# Minibinder variants against a Chloroflexota 4-vinyl reductase 4VR domain-containing protein

A loop tryptophan marked the binding site on the target, a 4-vinyl reductase 4VR domain-containing protein from Chloroflexota. The site also included a strand edge and a largely hydrophobic helical surface. All structures were computed, and each outcome reflected a modelled interface rather than a measurement.

Target sequence: MDAARVIEVIRQESVLIDRAGLVSLYGAVLRLAGLGVGGVLYQAGRQAGMQGARLLQERLGLQGEDLVEAARIAFEAAQWGEARWQREDATIRVEVTHSVLAEGLRPQRKPVCHPLAGYIAGFLEVALGRPVRVREIACAAVEGETCQFVTEAEG

Starting minibinder, 74 residues: SKEQAEELKRLLLKYSKQLGVTKEQIDKHVNAFAKVVDEYGDNLDDEHEKKAGVTLEELINFLSKIFEVVRIVN

Predicted complex (target, then binder):
């Protein structure tokens, strides 16, 4: 899998938004959404993640584990934060430092990265060919330095 | 609230070209989102979708525009 080709696709297909603008926009979404509609935001992120995965699949012919690795490269190329992906049997853990959203929105009382959790889930669903659910188990907007997301086993 | 909905509309309009959305789409979907949040909160179903004037799928599709492949410039 050629990382340079993934980066090129992201540069060609992405749109540019300033950091402050993105933070203000998502902050306005959160203020309107309140605590009760995090599920809608998760699903919006999931749909975006599926589209991102399909884009890379269609443009680069990536599938399965190659597409999972491409997700890591694409995330950093988009400059949303610094991501580390760890795979442990059926579980994937994603650790994000310097998350644009978490740093821009702190302090918060509860995790707020609903659409990123959804995005990871939607992307992995395309890559793995099966439904994936993701939880945010730590959020830098609440406390600490990192956001942490884990896949859940489908029962 | 209506005030929060107008703020979101203003910000979406500011970035409308980048997000690929029109003012008409913004007004429609933000109004529907605000209505759903104000009236139903945690209990979204097919009946709430009819009252809001858009399907939940349409709302999710619109909101996904914010999170599609977006590259940030500092």

In the starting model, binder helices 1, 2 and 4 covered the target's helical surface. Binder residues 70 to 73 formed a strand that paired with target Val15 and Ile17 and lay against the tryptophan, Trp80. All mutations were made in the binder, and each variant was compared with its parent, the best design up to that point.

## 1. Asp42Leu

Asp42Leu left predicted affinity about the same and was not retained. The aspartate, in a binder loop, had rested against target Gly36, which leucine only grazed. Glycine has no side chain and probably offered little surface for burying a hydrophobic group.

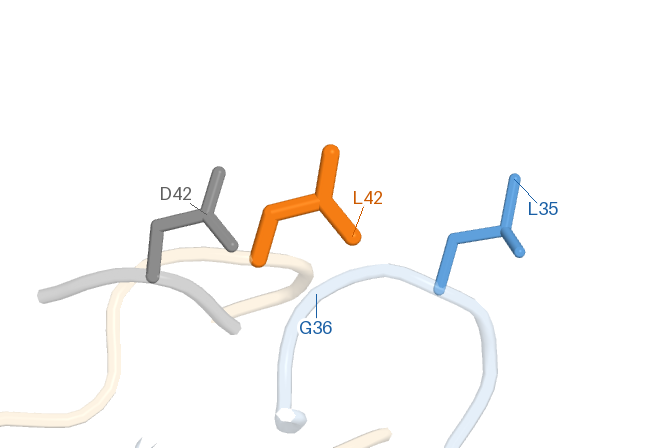
Asp42Leu near target Leu35 and Gly36, with the old side chain in gray, the new one in orange and target residues in blue. These views use one predicted model apiece and draw its polar contacts as dashes; the text counts only contacts that most of the models share.

## 2. Ile66Leu and Phe67Tyr

The variant combining Ile66Leu and Phe67Tyr was predicted to bind much like the parent and was set aside. In binder helix 4, Ile66 had leaned on target Leu25, whereas Leu66 only brushed target Leu25 and Val29. Tyr67 met the same target residues as phenylalanine (Tyr26, Ala44 and Pro115), and its hydroxyl added no hydrogen bond across the interface.

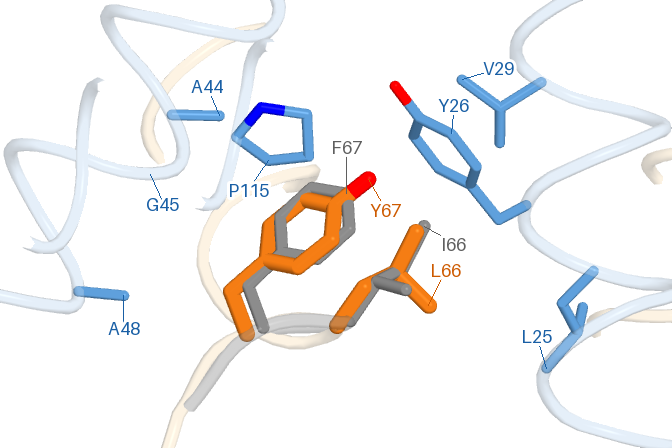
Ile66Leu and Phe67Tyr among target Leu25, Tyr26, Val29, Ala44 and Pro115.

## 3. Asp42Asn

Asp42Asn was neutral in the prediction, so the starting design remained the parent. Simple contact between this loop position and target Gly36 gave way to a hydrogen bond between their backbones, which did not involve the new amide side chain.

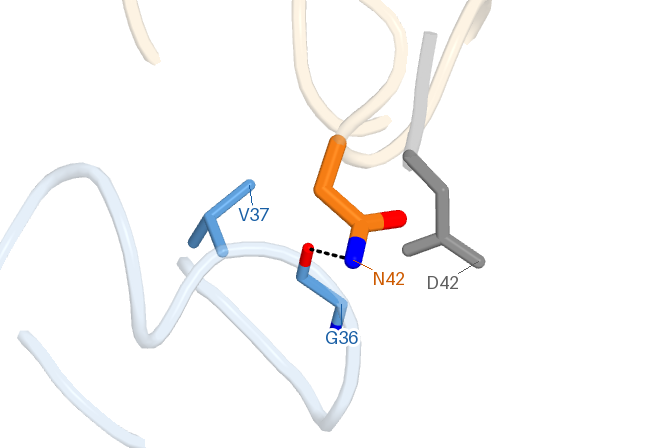
Asp42Asn beside target Gly36 and Val37.

## 4. Val69Phe

Val69Phe was expected to enhance affinity and was carried forward. In the loop preceding the binder strand, valine had touched target Ser14. Phenylalanine instead reached Gln51, Gly52 and Leu55 on a target helix, while its backbone hydrogen-bonded to that of target Val15.

Either the new packing or the extended strand pairing could have been responsible, and this variant alone did not separate them. The gain came even though binder Ile60 and Phe67 lost contact with target Ala44, and binder Arg71 lost its hydrogen bond to target Ser14.

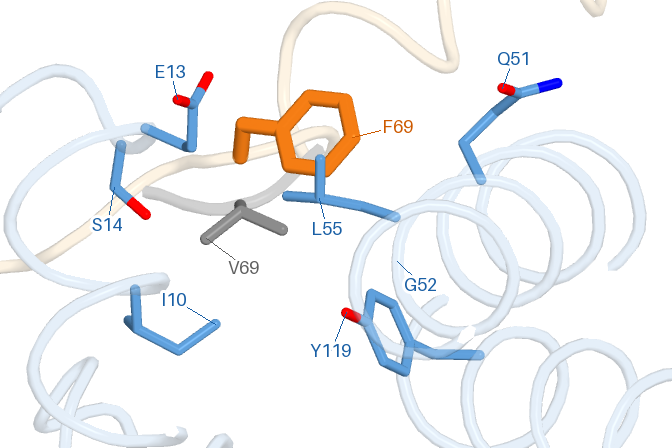
Val69Phe with target Ser14, Gln51, Gly52 and Leu55.

## 5. Ala5Trp

With Ala5Trp, modelled affinity was essentially unchanged, and alanine was kept. Both side chains touched target Leu32 from binder helix 1, so the much larger indole found no additional partner. Nearby, binder Leu8 gained contact with Leu32 as binder Phe33 lost it.

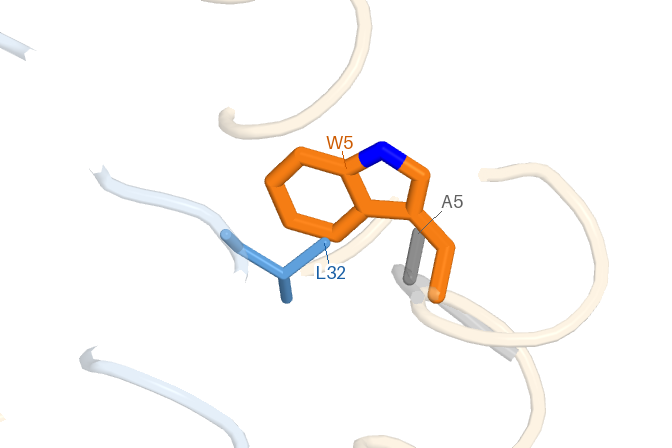
Ala5Trp next to target Leu32.

## 6. Leu12Phe

Leu12Phe gave a predicted gain, and this variant became the parent. The helix 1 position contacted target Leu25 both before and after. Elsewhere, binder Gln18 reached target Ile17, and binder Arg71 approached the like charge of target Arg11. The ring may have filled the space over Leu25 more completely, although the contacts did not establish this.

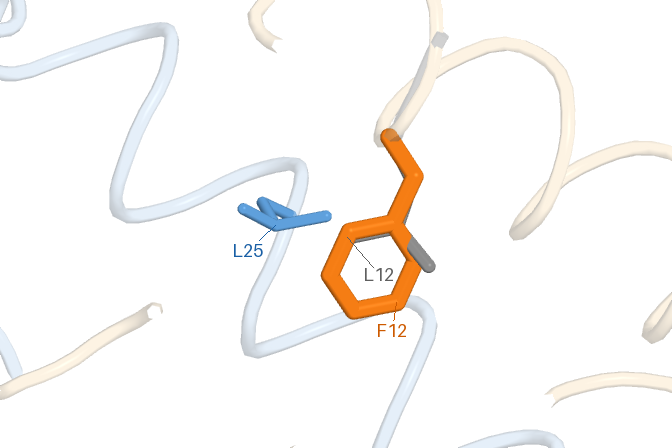
Leu12Phe next to target Leu25.

## 7. Glu49Leu

The Glu49Leu variant was predicted to bind better and replaced the parent. Neither residue, in binder helix 3, made a consistent contact with the target, and binder Ala5 lost touch with target Leu32. The contacts therefore did not explain the result, which may have reflected an indirect effect on the binder's fold.

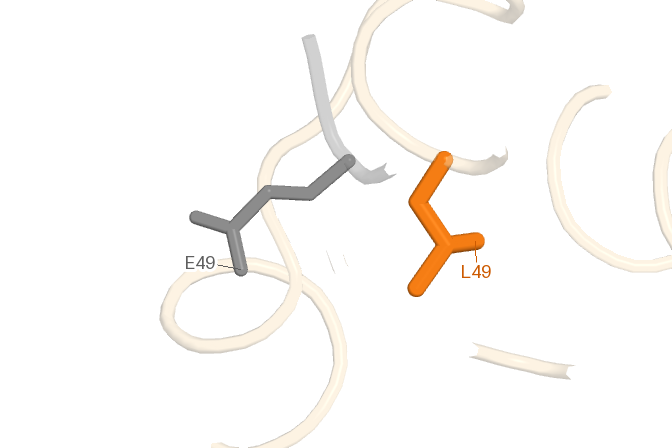
Glu49Leu, with no target residue close enough to be drawn.

## 8. Gln4Lys and Ile72Leu

When Gln4Lys and Ile72Leu were introduced together, the modelled interface improved, and both were retained. In binder helix 1, Lys4 lay against target Leu32 as glutamine had. In the binder strand, Leu72 exchanged target Arg19 for Ile17. It preserved the contacts with target Leu22, Gln79, Trp80 and Val100 and the backbone hydrogen bond to target Ala78.

Leucine branches farther from the backbone than isoleucine and may have suited this mostly hydrophobic pocket, but neither mutation was tested alone.

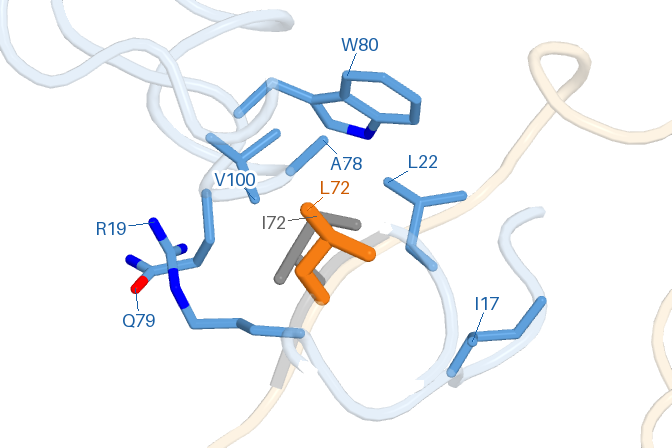
Ile72Leu among target Ile17, Arg19, Leu22, Trp80 and Val100.

## 9. Leu72Tyr

Leu72Tyr was expected to reduce affinity and was rejected. Tyrosine still touched target Ile17 and Trp80 and added Arg19, but it lost Leu22, Gln79, Val100 and the backbone hydrogen bond to Ala78. Binder Val70 also stopped packing against Trp80. The pocket probably could not house a long ring with a polar tip without displacing the binder strand.

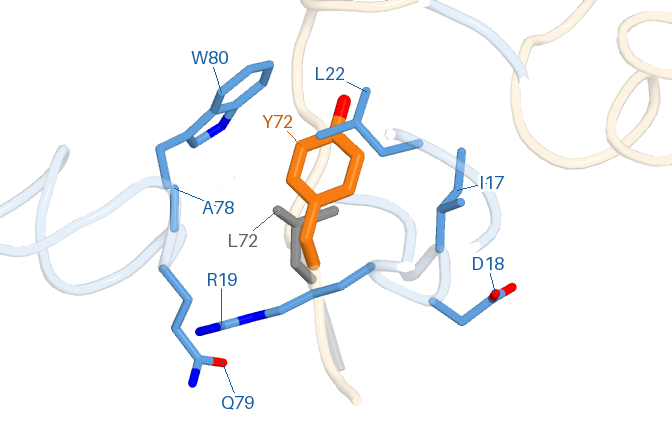
Leu72Tyr with target Ile17, Arg19, Leu22, Ala78 and Trp80.

## 10. Leu72Trp

Leu72Trp produced a predicted loss, so leucine stayed. Tryptophan preserved the backbone bond to target Ala78 and leucine's other target partners except Gln79. As with tyrosine, however, binder Val70 no longer rested on target Trp80, suggesting that the bulky indole disturbed the neighboring packing.

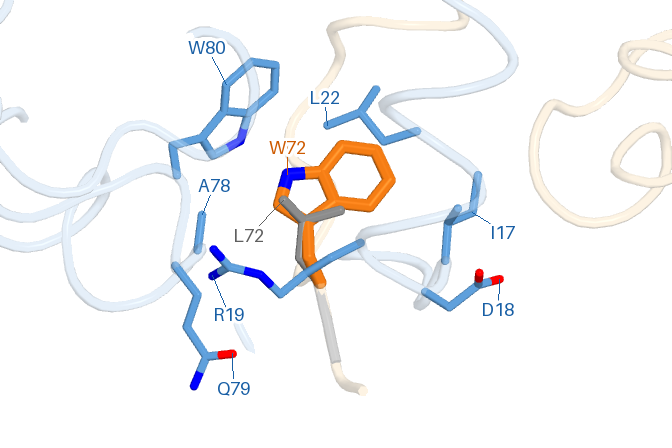
Leu72Trp with target Ile17, Leu22, Ala78, Gln79 and Trp80.

## 11. Tyr15Phe and Asn74Leu

Tyr15Phe with Asn74Leu made no appreciable difference to predicted binding, and neither was kept. In binder helix 1, Phe15 stayed against target Ile17 and Gly21 but lacked tyrosine's hydrogen bond to target Asp18, which thus appeared dispensable. At the binder's C terminus, asparagine and leucine alike made only marginal contact with target Arg19.

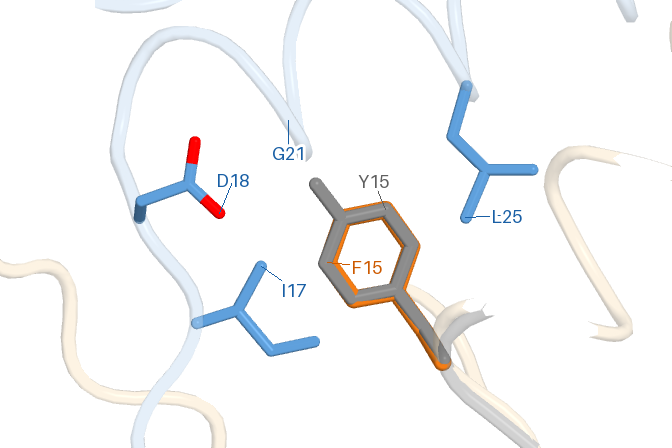
Tyr15Phe near target Ile17, Asp18, Gly21 and Leu25.

## 12. Leu72Phe

The Leu72Phe variant was expected to bind about as well as the parent and did not replace it. Phenylalanine traded target Ile17 for Asp18 and Arg19, keeping the rest of the pocket and the backbone bond to Ala78. Binder Val73 lost its backbone bonds to target Ile17 and Arg19, while binder Ile66 gained contact with target Leu22.

An aromatic ring was therefore tolerated. Unlike the larger tyrosine and tryptophan, phenylalanine left binder Val70 seated on target Trp80, which may explain the difference.

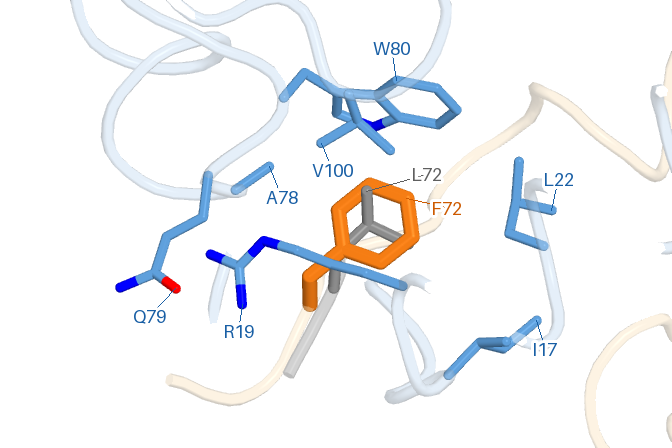
Leu72Phe among target Ile17, Arg19, Leu22, Trp80 and Val100.

## 13. Tyr15Leu

Tyr15Leu brought neither a predicted gain nor a loss, and tyrosine remained. Leucine held on to target Ile17 and reached Leu25, giving up Gly21 and the hydrogen bond to Asp18. Binder Asn74 bonded to Asp18 instead. Hydrophobic contact with Ile17, common to tyrosine, phenylalanine and leucine, seemed sufficient at this helix 1 position.

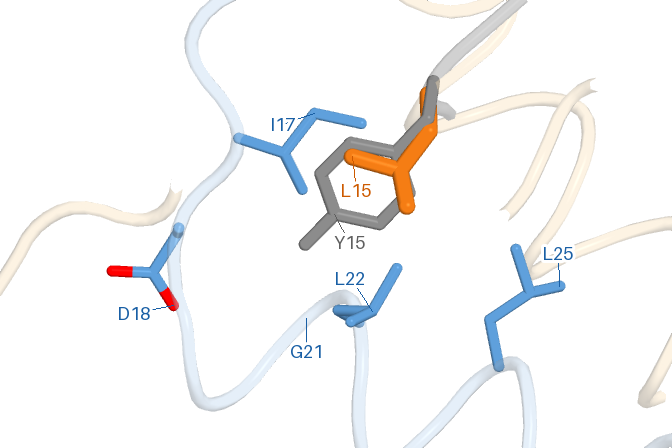
Tyr15Leu near target Ile17, Asp18, Gly21 and Leu25.

## 14. Phe69Asn and Val70Lys

Together, Phe69Asn and Val70Lys left modelled affinity level with the parent's and were not adopted. Binder Asn69 lost the ring's contacts with target Gln51, Gly52 and Leu55, but it hydrogen-bonded to the backbone of target Glu13 and stayed paired with target Val15. Binder Lys70 lay along target Val15 and Ile17 rather than Ile17 and Trp80, although its backbone bond to Trp80 persisted. The new interactions may have offset those lost.

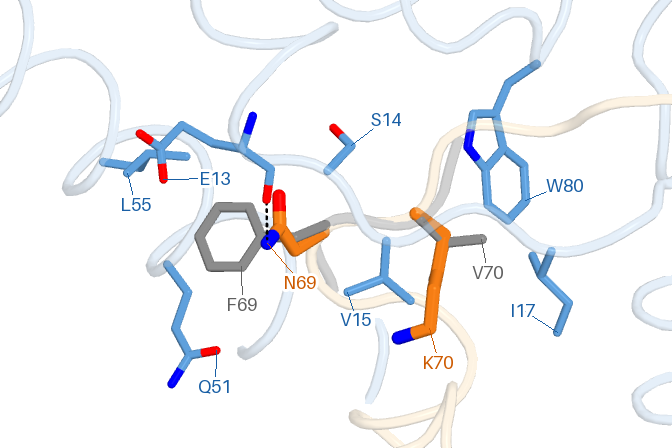
Phe69Asn and Val70Lys with target Glu13, Val15, Ile17, Leu55 and Trp80.

## 15. Ser64Val and Phe69Leu

The variant carrying Ser64Val and Phe69Leu was predicted to be comparable to the parent, which stayed in place. In binder helix 4, Val64 added target Ala48 to serine's partners, Ala44 and Gln47. Binder Leu69 exchanged target Gln51 and Gly52 for Glu13, while keeping Leu55 and the backbone bond to Val15. The packing shifted without an evident net benefit.

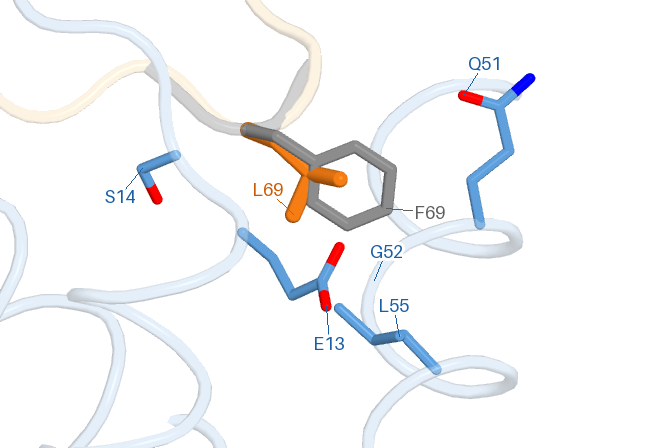
Phe69Leu with target Glu13, Gln51, Gly52 and Leu55.

## 16. Phe69Gln

Phe69Gln had little effect on expected affinity, and phenylalanine was kept. Glutamine retained only the contact with target Leu55 and the backbone bond to target Val15, indicating that the ring was not essential. Phenylalanine, asparagine, leucine and glutamine all made that bond, whereas valine had not. The earlier gain at this position thus probably owed more to strand pairing than to aromatic packing.

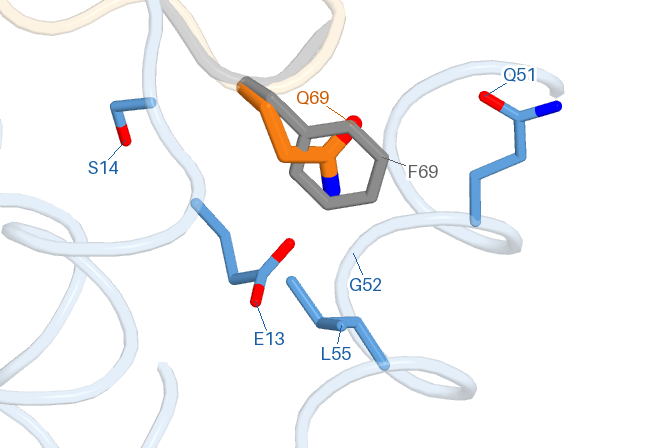
Phe69Gln with target Glu13, Ser14, Gln51, Gly52 and Leu55.

## 17. Glu7Ala

Glu7Ala was predicted to leave binding about the same and was not carried forward. The glutamate in binder helix 1 had formed a salt bridge with target Arg31, whereas alanine had no persistent partner. The ion pair apparently contributed little, as is common where water competes for the charges.

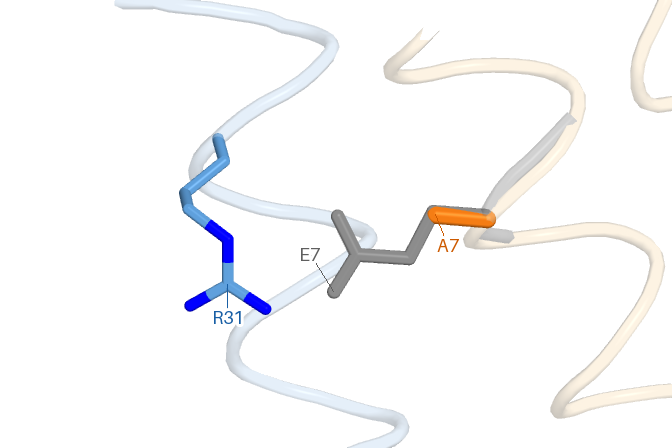
Glu7Ala opposite target Arg31.

## Final design and interface preferences

The best design was variant 8, which carried Gln4Lys, Leu12Phe, Glu49Leu, Val69Phe and Ile72Leu. It was expected to be a far stronger binder than the starting design, and its interface was predicted with confidence.

Final sequence: SKEKAEELKRLFLKYSKQLGVTKEQIDKHVNAFAKVVDEYGDNLDDEHLKKAGVTLEELINFLSKIFEFVRLVN

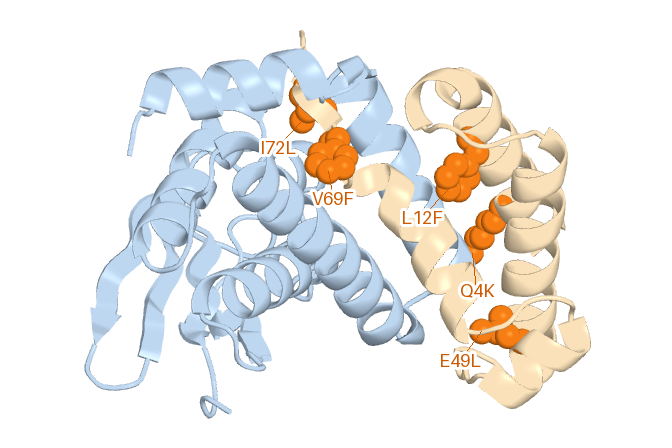
The whole final complex, with the target in pale blue, the binder in pale orange and side chains that differ from the start as orange spheres.

The predictions favored a binder whose residues 69 to 73 made backbone hydrogen bonds with target Val15, Ile17, Arg19 and Ala78. Position 69 accepted polar or hydrophobic residues that paired with Val15, and the β-branched valine fared worse. At position 72, the pocket beside target Trp80 suited leucine or phenylalanine.

On the helical surface, the favored design placed binder Leu8, Leu11, Phe12, Phe33, Ile66 and Phe67 over the hydrophobic patch around target Leu25, Tyr26, Val29 and Leu32, though not all were varied. Phenylalanine was preferred to leucine at binder position 12, position 15 accepted aromatic or aliphatic groups, and leucine was preferred to glutamate at position 49 for reasons the contacts did not reveal. The predictions gave no reward for extra bulk at position 5, the replacements at position 42, or side-chain bonds to target Asp18 and Arg31, and they argued against tyrosine or tryptophan at position 72.